# Editing a nanobody against Legionella excisionase

The target was an excisionase from Legionella, possibly a single domain of the protein.

Target sequence: MTKEQYFSREHPRYIPVPNWDIHYEWPSKSALRNLIFHKKTNGFDKVVVKVGKRVLINEAAFFEWVANQGKGV

Starting nanobody: ELQLVESGGGLVQAGGSLTVSCAASGRTDDIALMGWSRQAPGKERELVAGIIFGDITEYADSVKGRFTISRDNAKNTLYLQMNSLKPEDTAMYYCAALTFRELSPREGEVSEYWGQGTQVTVSG

Structure prediction before any mutation:
């Protein structure tokens, strides 16, 4: 089974943390909350956007963050 | 195309241990996330464990402390070490991967791949 999704950095999709599992099976909502909790030290502060009290994930920024974590540091 | 092939499933007694493996081949350089899900008869598929970039792992509450996910990047192989197995761990275990590819400075593509599964049966 293969599912393909495309996203734009100019007009990125913002996904509320509770809705992440509608789009992607991983990471879990619990894992995302943990990444957000440590955002000042793991670089996830560039991925998270707050709109009022809502916490949103910038989808494009998330996958760019993921790609940068694997670059041999 | 990325291909995922699970192996290592089998029959084990309650309290026993088993390691399942997932070999990735093809376009493995684009893999961003890997993980294990399972589906027991008559139940919905559930996430078991996931791994982001080596050290960042997550586990379902039902397996924490008993299961360990790991990845060997040189072999492009994902592992799930299962200890203290219980009959409720009986399920088909599926490997999954998400790939990320930069198509242009402005666009990316995420693709989701699944293996065929390997059966784990815990008797006891």

Numbering is sequential along each chain, with no antibody scheme. The site spanned the target's N-terminal strand, the loop around W26, and a helix carrying F62, F63 and V66. The nanobody's CDR3 ran along the strand through backbone hydrogen bonds, while its framework gathered around target W26.

All structures and outcomes here come from computation, and no affinity was measured. Each round edited the parent sequence, meaning the best design up to that point.

## Round 1: G108->I

G108->I against the parent sequence was a tie in predicted binding, so glycine stayed. In CDR3, isoleucine kept the backbone hydrogen bond to target F7 and added packing on F7 and A60. Binder F100 lost its own contact with F7, which may have offset the gain.

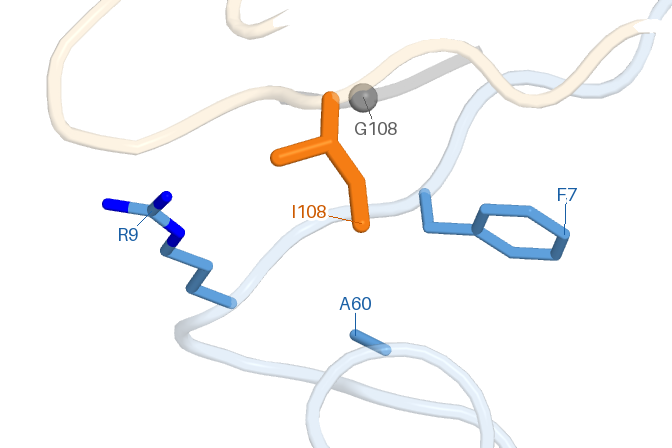
G108->I near target F7, R9 and A60, with the old side chain gray, the new one orange and target residues blue. Dashes in these pictures mark polar contacts in a single prediction; some don't hold up in repeat predictions, and the text doesn't count them.

## Round 2: G50->N

Benchmarked against the parent sequence, G50->N ranked lower for predicted binding. This CDR2 glycine had only grazed target W26, and the variant could not be placed reliably. There may have been too little room for a side chain.

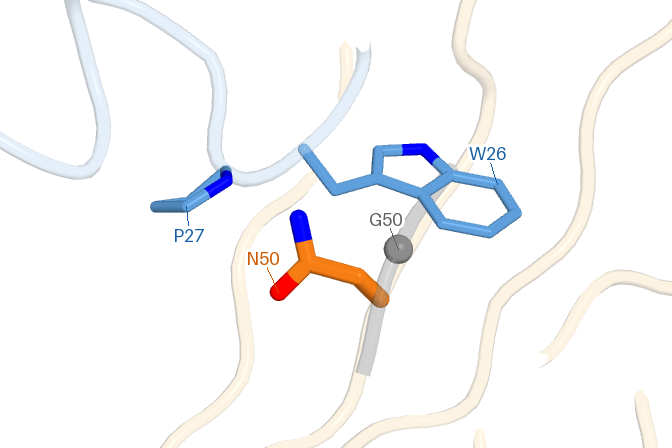
G50->N beside target W26 and P27.

## Round 3: D55->N + E109->K

With D55->N + E109->K, the modelled complex seemed more tightly bound, and both edits were kept. In CDR3, E109 had sat close to the like-charged target E4. Lysine made a salt bridge there and still lay against target Y6, though without the old hydrogen bond. Position 55 in CDR2 had no steady contact either way, so the charge reversal is the likelier cause, but it was not tested alone.

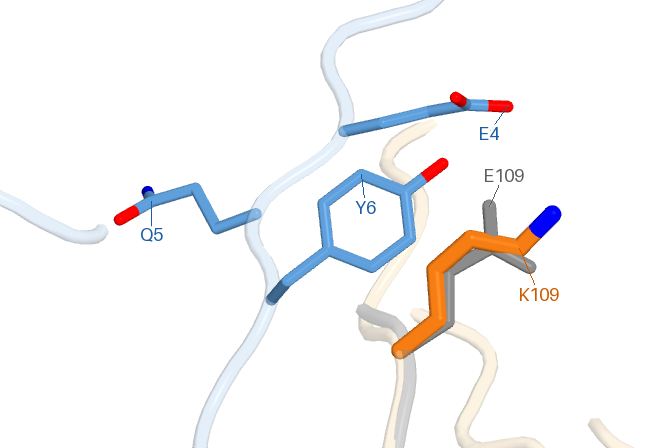
E109->K beside target E4, Q5 and Y6.

## Round 4: T57->I

For T57->I, the predicted strength of binding held about level, and threonine stayed. Neither side chain at this CDR2 position engaged the target consistently.

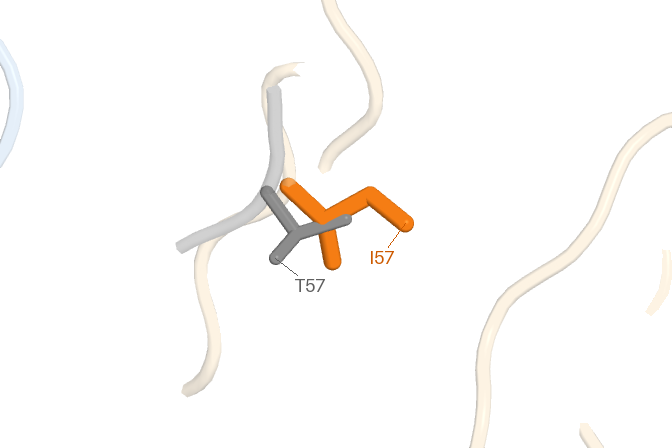
T57->I, with no target residue near enough to draw.

## Round 5: V110->L

V110->L left the predicted advantage with the parent sequence. In CDR3, valine had paired its backbone with target Q5 and nestled among target F7, Y24 and F63. The variant had no dependable pose; perhaps leucine was too long for that aromatic pocket.

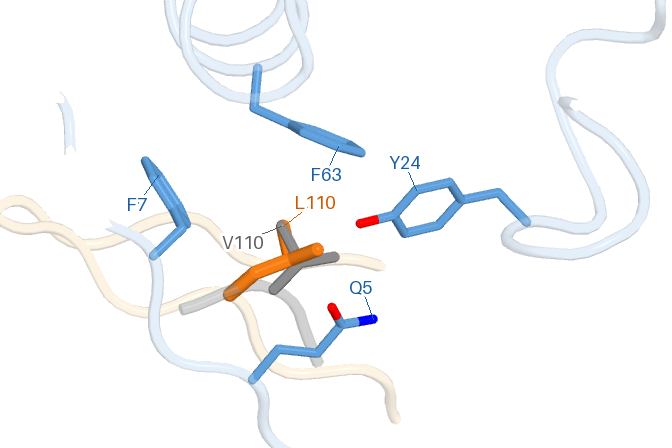
V110->L among target Q5, F7, Y24 and F63.

## Round 6: L98->Y

The L98->Y variant ranked higher for predicted binding and became the parent sequence. This CDR3 leucine had scarcely reached target W26 and F63. Tyrosine packed against target Y24 and W26 and hydrogen-bonded to the backbone of E25. A ring with a polar tip plausibly suited a loop offering both aromatic surfaces and an accessible backbone.

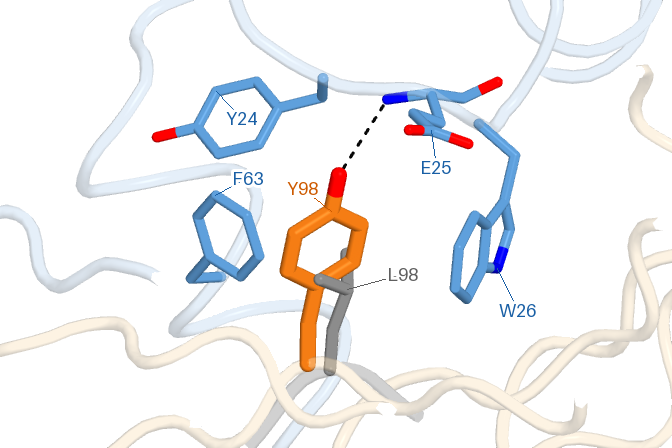
L98->Y among target Y24, E25, W26 and F63.

## Round 7: E102->R

With E102->R, the computed complex appeared more tightly bound, and the edit was carried forward. Glutamate at this CDR3 position had formed a salt bridge with target R9. Arginine bridged to target E64 instead, despite remaining near the positive R9. Binder S111 and E112 also gained contacts with target M1 and T2, respectively, so the benefit may have extended beyond the exchange of partners.

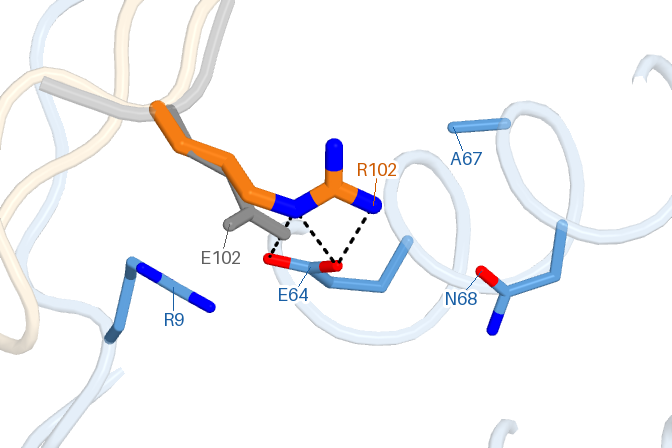
E102->R near target R9, E64, A67 and N68.

## Round 8: Y98->W

For Y98->W, predicted binding strength fell sharply, and tyrosine stayed. Tryptophan lay against target E25 and W26 but lost the Y24 packing and the hydrogen bond to the E25 backbone. A larger ring apparently could not replace tyrosine's geometry.

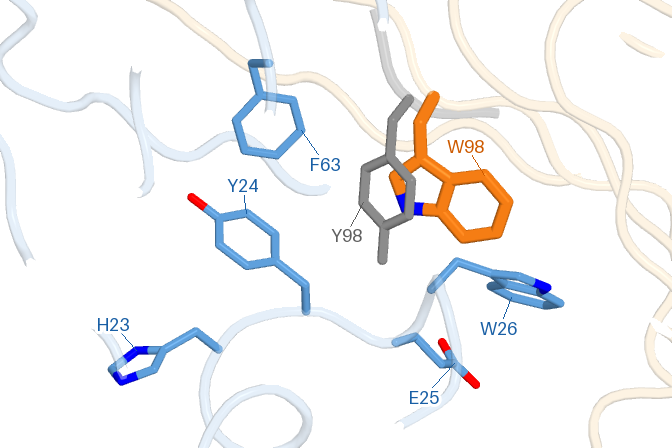
Y98->W among target H23, Y24, E25, W26 and F63.

## Round 9: Y98->M

Between Y98->M and the parent sequence, predicted binding favored the parent. Methionine reached target Y24 and F63 but gave up W26 and the E25 hydrogen bond. As with leucine, hydrophobic contact alone seemed to offer less than tyrosine did.

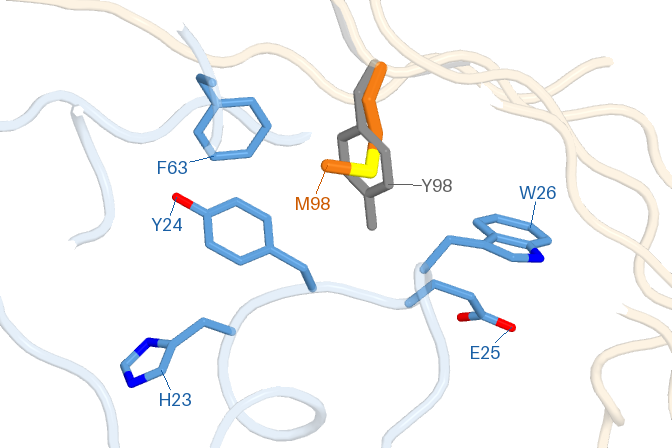
Y98->M among target H23, Y24, E25, W26 and F63.

## Round 10: I52->Y

Set against the parent sequence, I52->Y ranked lower for predicted binding. Both residues at this CDR2 position touched target P27, so the local contact did not explain the result. Elsewhere, binder L33 lost target F62 and V66 while binder S37 gained contacts with the target loop, suggesting a shifted fit.

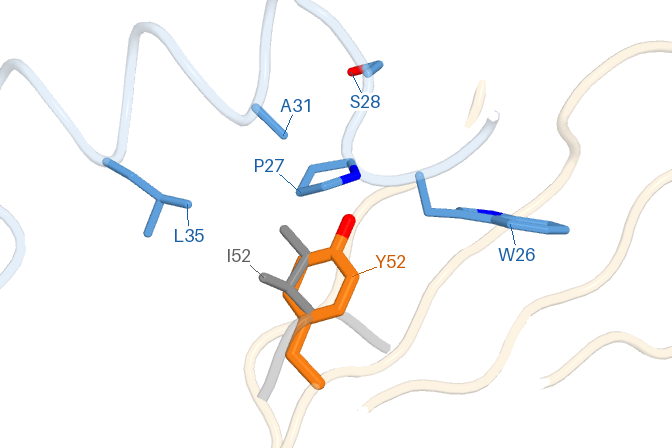
I52->Y near target W26, P27, S28, A31 and L35.

## Round 11: G35->H

With G35->H, the modelled complex seemed more loosely bound, and the edit was dropped. The CDR1 glycine had just brushed target W26, whereas histidine packed against it and made a hydrogen bond. However, binder A96 and Y98 both lost W26, so the new contact probably displaced better ones.

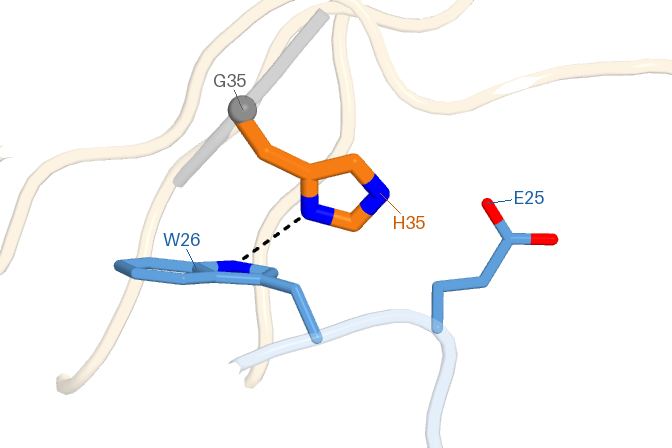
G35->H beside target E25 and W26.

## Round 12: G35->L

For G35->L, expected binding weakened, and glycine again stayed. Leucine reached target E25, but binder L33 lost target F62 and V66. Together with histidine, this suggested that the target loop needed the space glycine left.

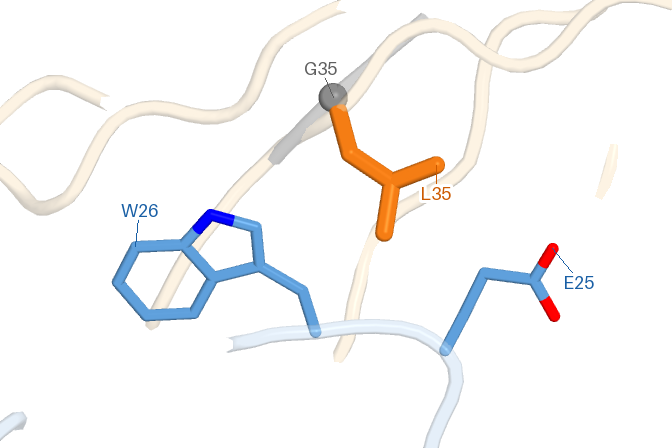
G35->L beside target E25 and W26.

## Round 13: L33->F

L33->F ceded the predicted advantage to the parent sequence. In CDR1, leucine had contacted target W26, F62 and V66. Phenylalanine traded F62 for F63, and binder E112 lost a hydrogen bond to target T2. The ring may have fitted less well between loop and helix.

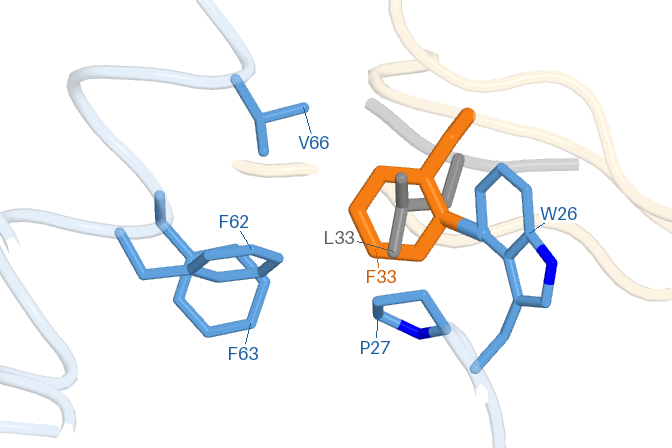
L33->F among target W26, P27, F62, F63 and V66.

## Round 14: L33->I

Compared with the parent sequence, L33->I ranked higher for predicted binding and was kept. Isoleucine held target W26 and F62 while releasing V66. Framework residues S37 and L47 gained hydrogen bonds to target E25, so branching nearer the backbone may have let the loop seat better.

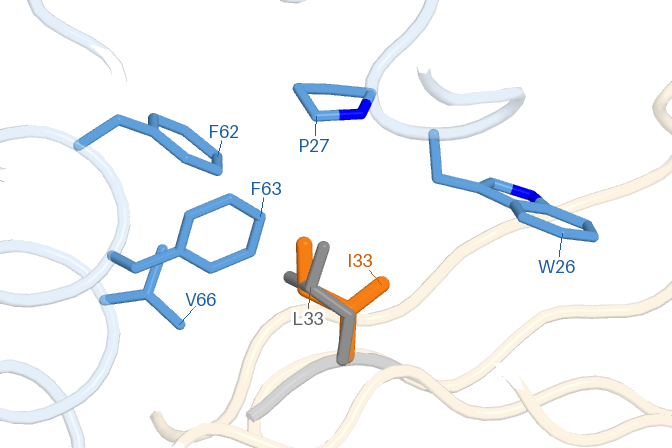
L33->I among target W26, P27, F62, F63 and V66.

## Round 15: Y113->R

With Y113->R, the computed complex looked more loosely bound, so tyrosine stayed. At the end of CDR3, it had rested on target M1. Arginine instead packed against and hydrogen-bonded to target T2, while binder E112 lost its hydrogen bonds to that residue, apparently a poor exchange.

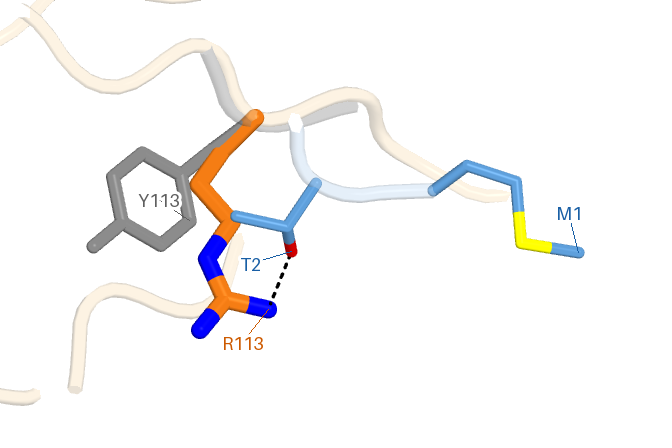
Y113->R beside target M1 and T2.

## Round 16: Y98->G + K109->Y

For Y98->G + K109->Y, predicted binding strength dropped steeply, and neither edit was kept. The pair removed both the ring against target Y24 and W26 and the charge that paired with target E4. Either loss could have mattered, but no reliable pose emerged and the effects could not be separated.

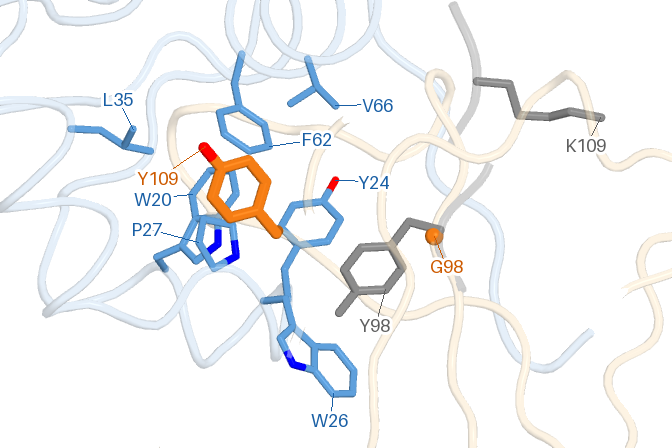
Y98->G + K109->Y laid onto the parent sequence's pose, with target W20, Y24, W26, P27, L35, F62 and V66.

## Round 17: A96->V + G108->V

Against A96->V + G108->V, the parent sequence held a large advantage in predicted binding. In CDR3, A96 had touched target W26 and G108 had paired with the backbone of target F7; the variant's placement was uncertain. Since position 108 had tolerated isoleucine earlier, crowding at 96 is the more plausible cause, though it was not isolated.

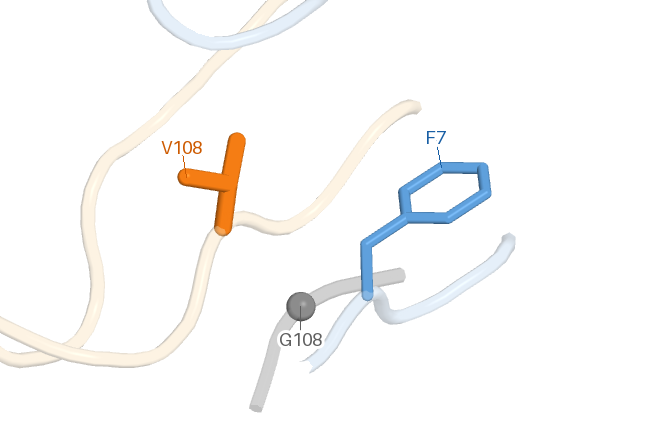
G108->V beside target F7.

## Round 18: F53->G

The F53->G variant ranked higher for predicted binding and became the parent sequence. The CDR2 phenylalanine had leaned on target G70, while glycine only skimmed target V66 and Q69. These contacts did not explain the gain, although less bulk or a freer backbone might have eased the fit at the helix end.

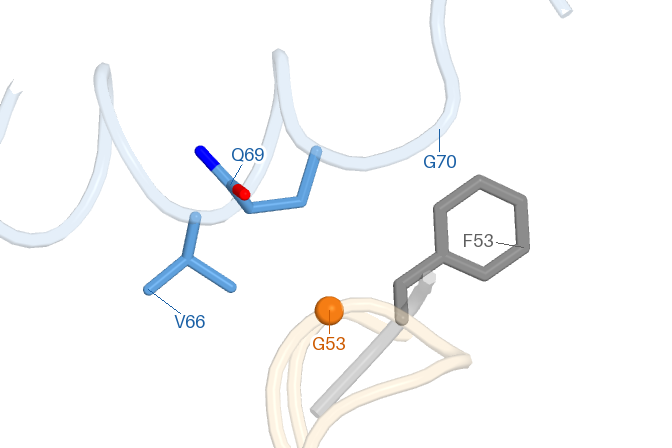
F53->G near target V66, Q69 and G70.

## Round 19: P105->Y

With P105->Y, the modelled complex seemed about as tightly bound, and proline stayed. Both residues at this CDR3 position hydrogen-bonded to target R9 through their backbone, which probably made the side chain unimportant.

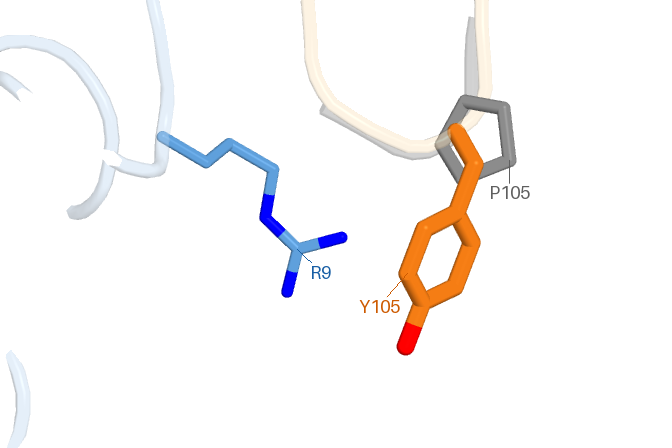
P105->Y beside target R9.

## The final design: L33->I + F53->G + D55->N + L98->Y + E102->R + E109->K

The best design came from round 18 and ranked far above the start for predicted binding, with a confidently modelled interface.

Final nanobody: ELQLVESGGGLVQAGGSLTVSCAASGRTDDIAIMGWSRQAPGKERELVAGIIGGNITEYADSVKGRFTISRDNAKNTLYLQMNSLKPEDTAMYYCAAYTFRRLSPREGKVSEYWGQGTQVTVSG

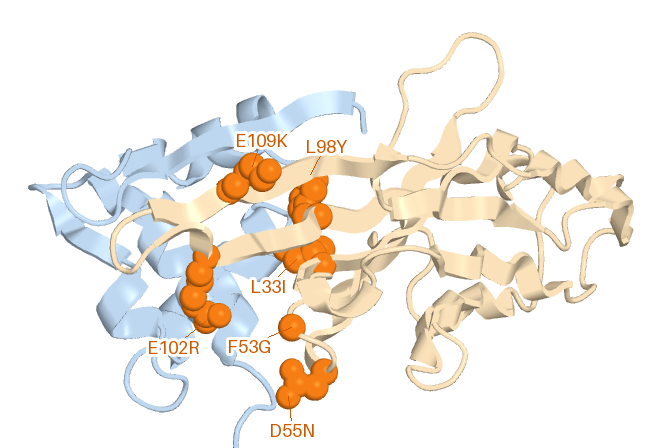
The final complex, with the target pale blue, the binder pale orange and side chains that differ from the start as orange spheres.

## What this target wants from a binder

Around target W26, the predictions favored tyrosine at binder position 98, supplying aromatic packing and a hydrogen bond, and isoleucine at 33, spanning loop and helix. They also favored leaving room nearby, with glycine at binder 35 and 50 and probably alanine at 96. In CDR2, isoleucine was preferred to tyrosine at 52, and glycine to phenylalanine at 53.

Along the target's strand, the favored designs kept the backbone pairing of binder 106, 108, 110 and 112, with valine at 110 and tyrosine at 113. Positive side chains suited the nearby acids: binder R102 for target E64 and, less certainly, binder K109 for target E4.

The single edits at binder 57, 105 and 108 made little predicted difference. The predictions argued mainly against replacing binder Y98, crowding the target's W26 loop, or adding a contact at the expense of those its neighbors already made.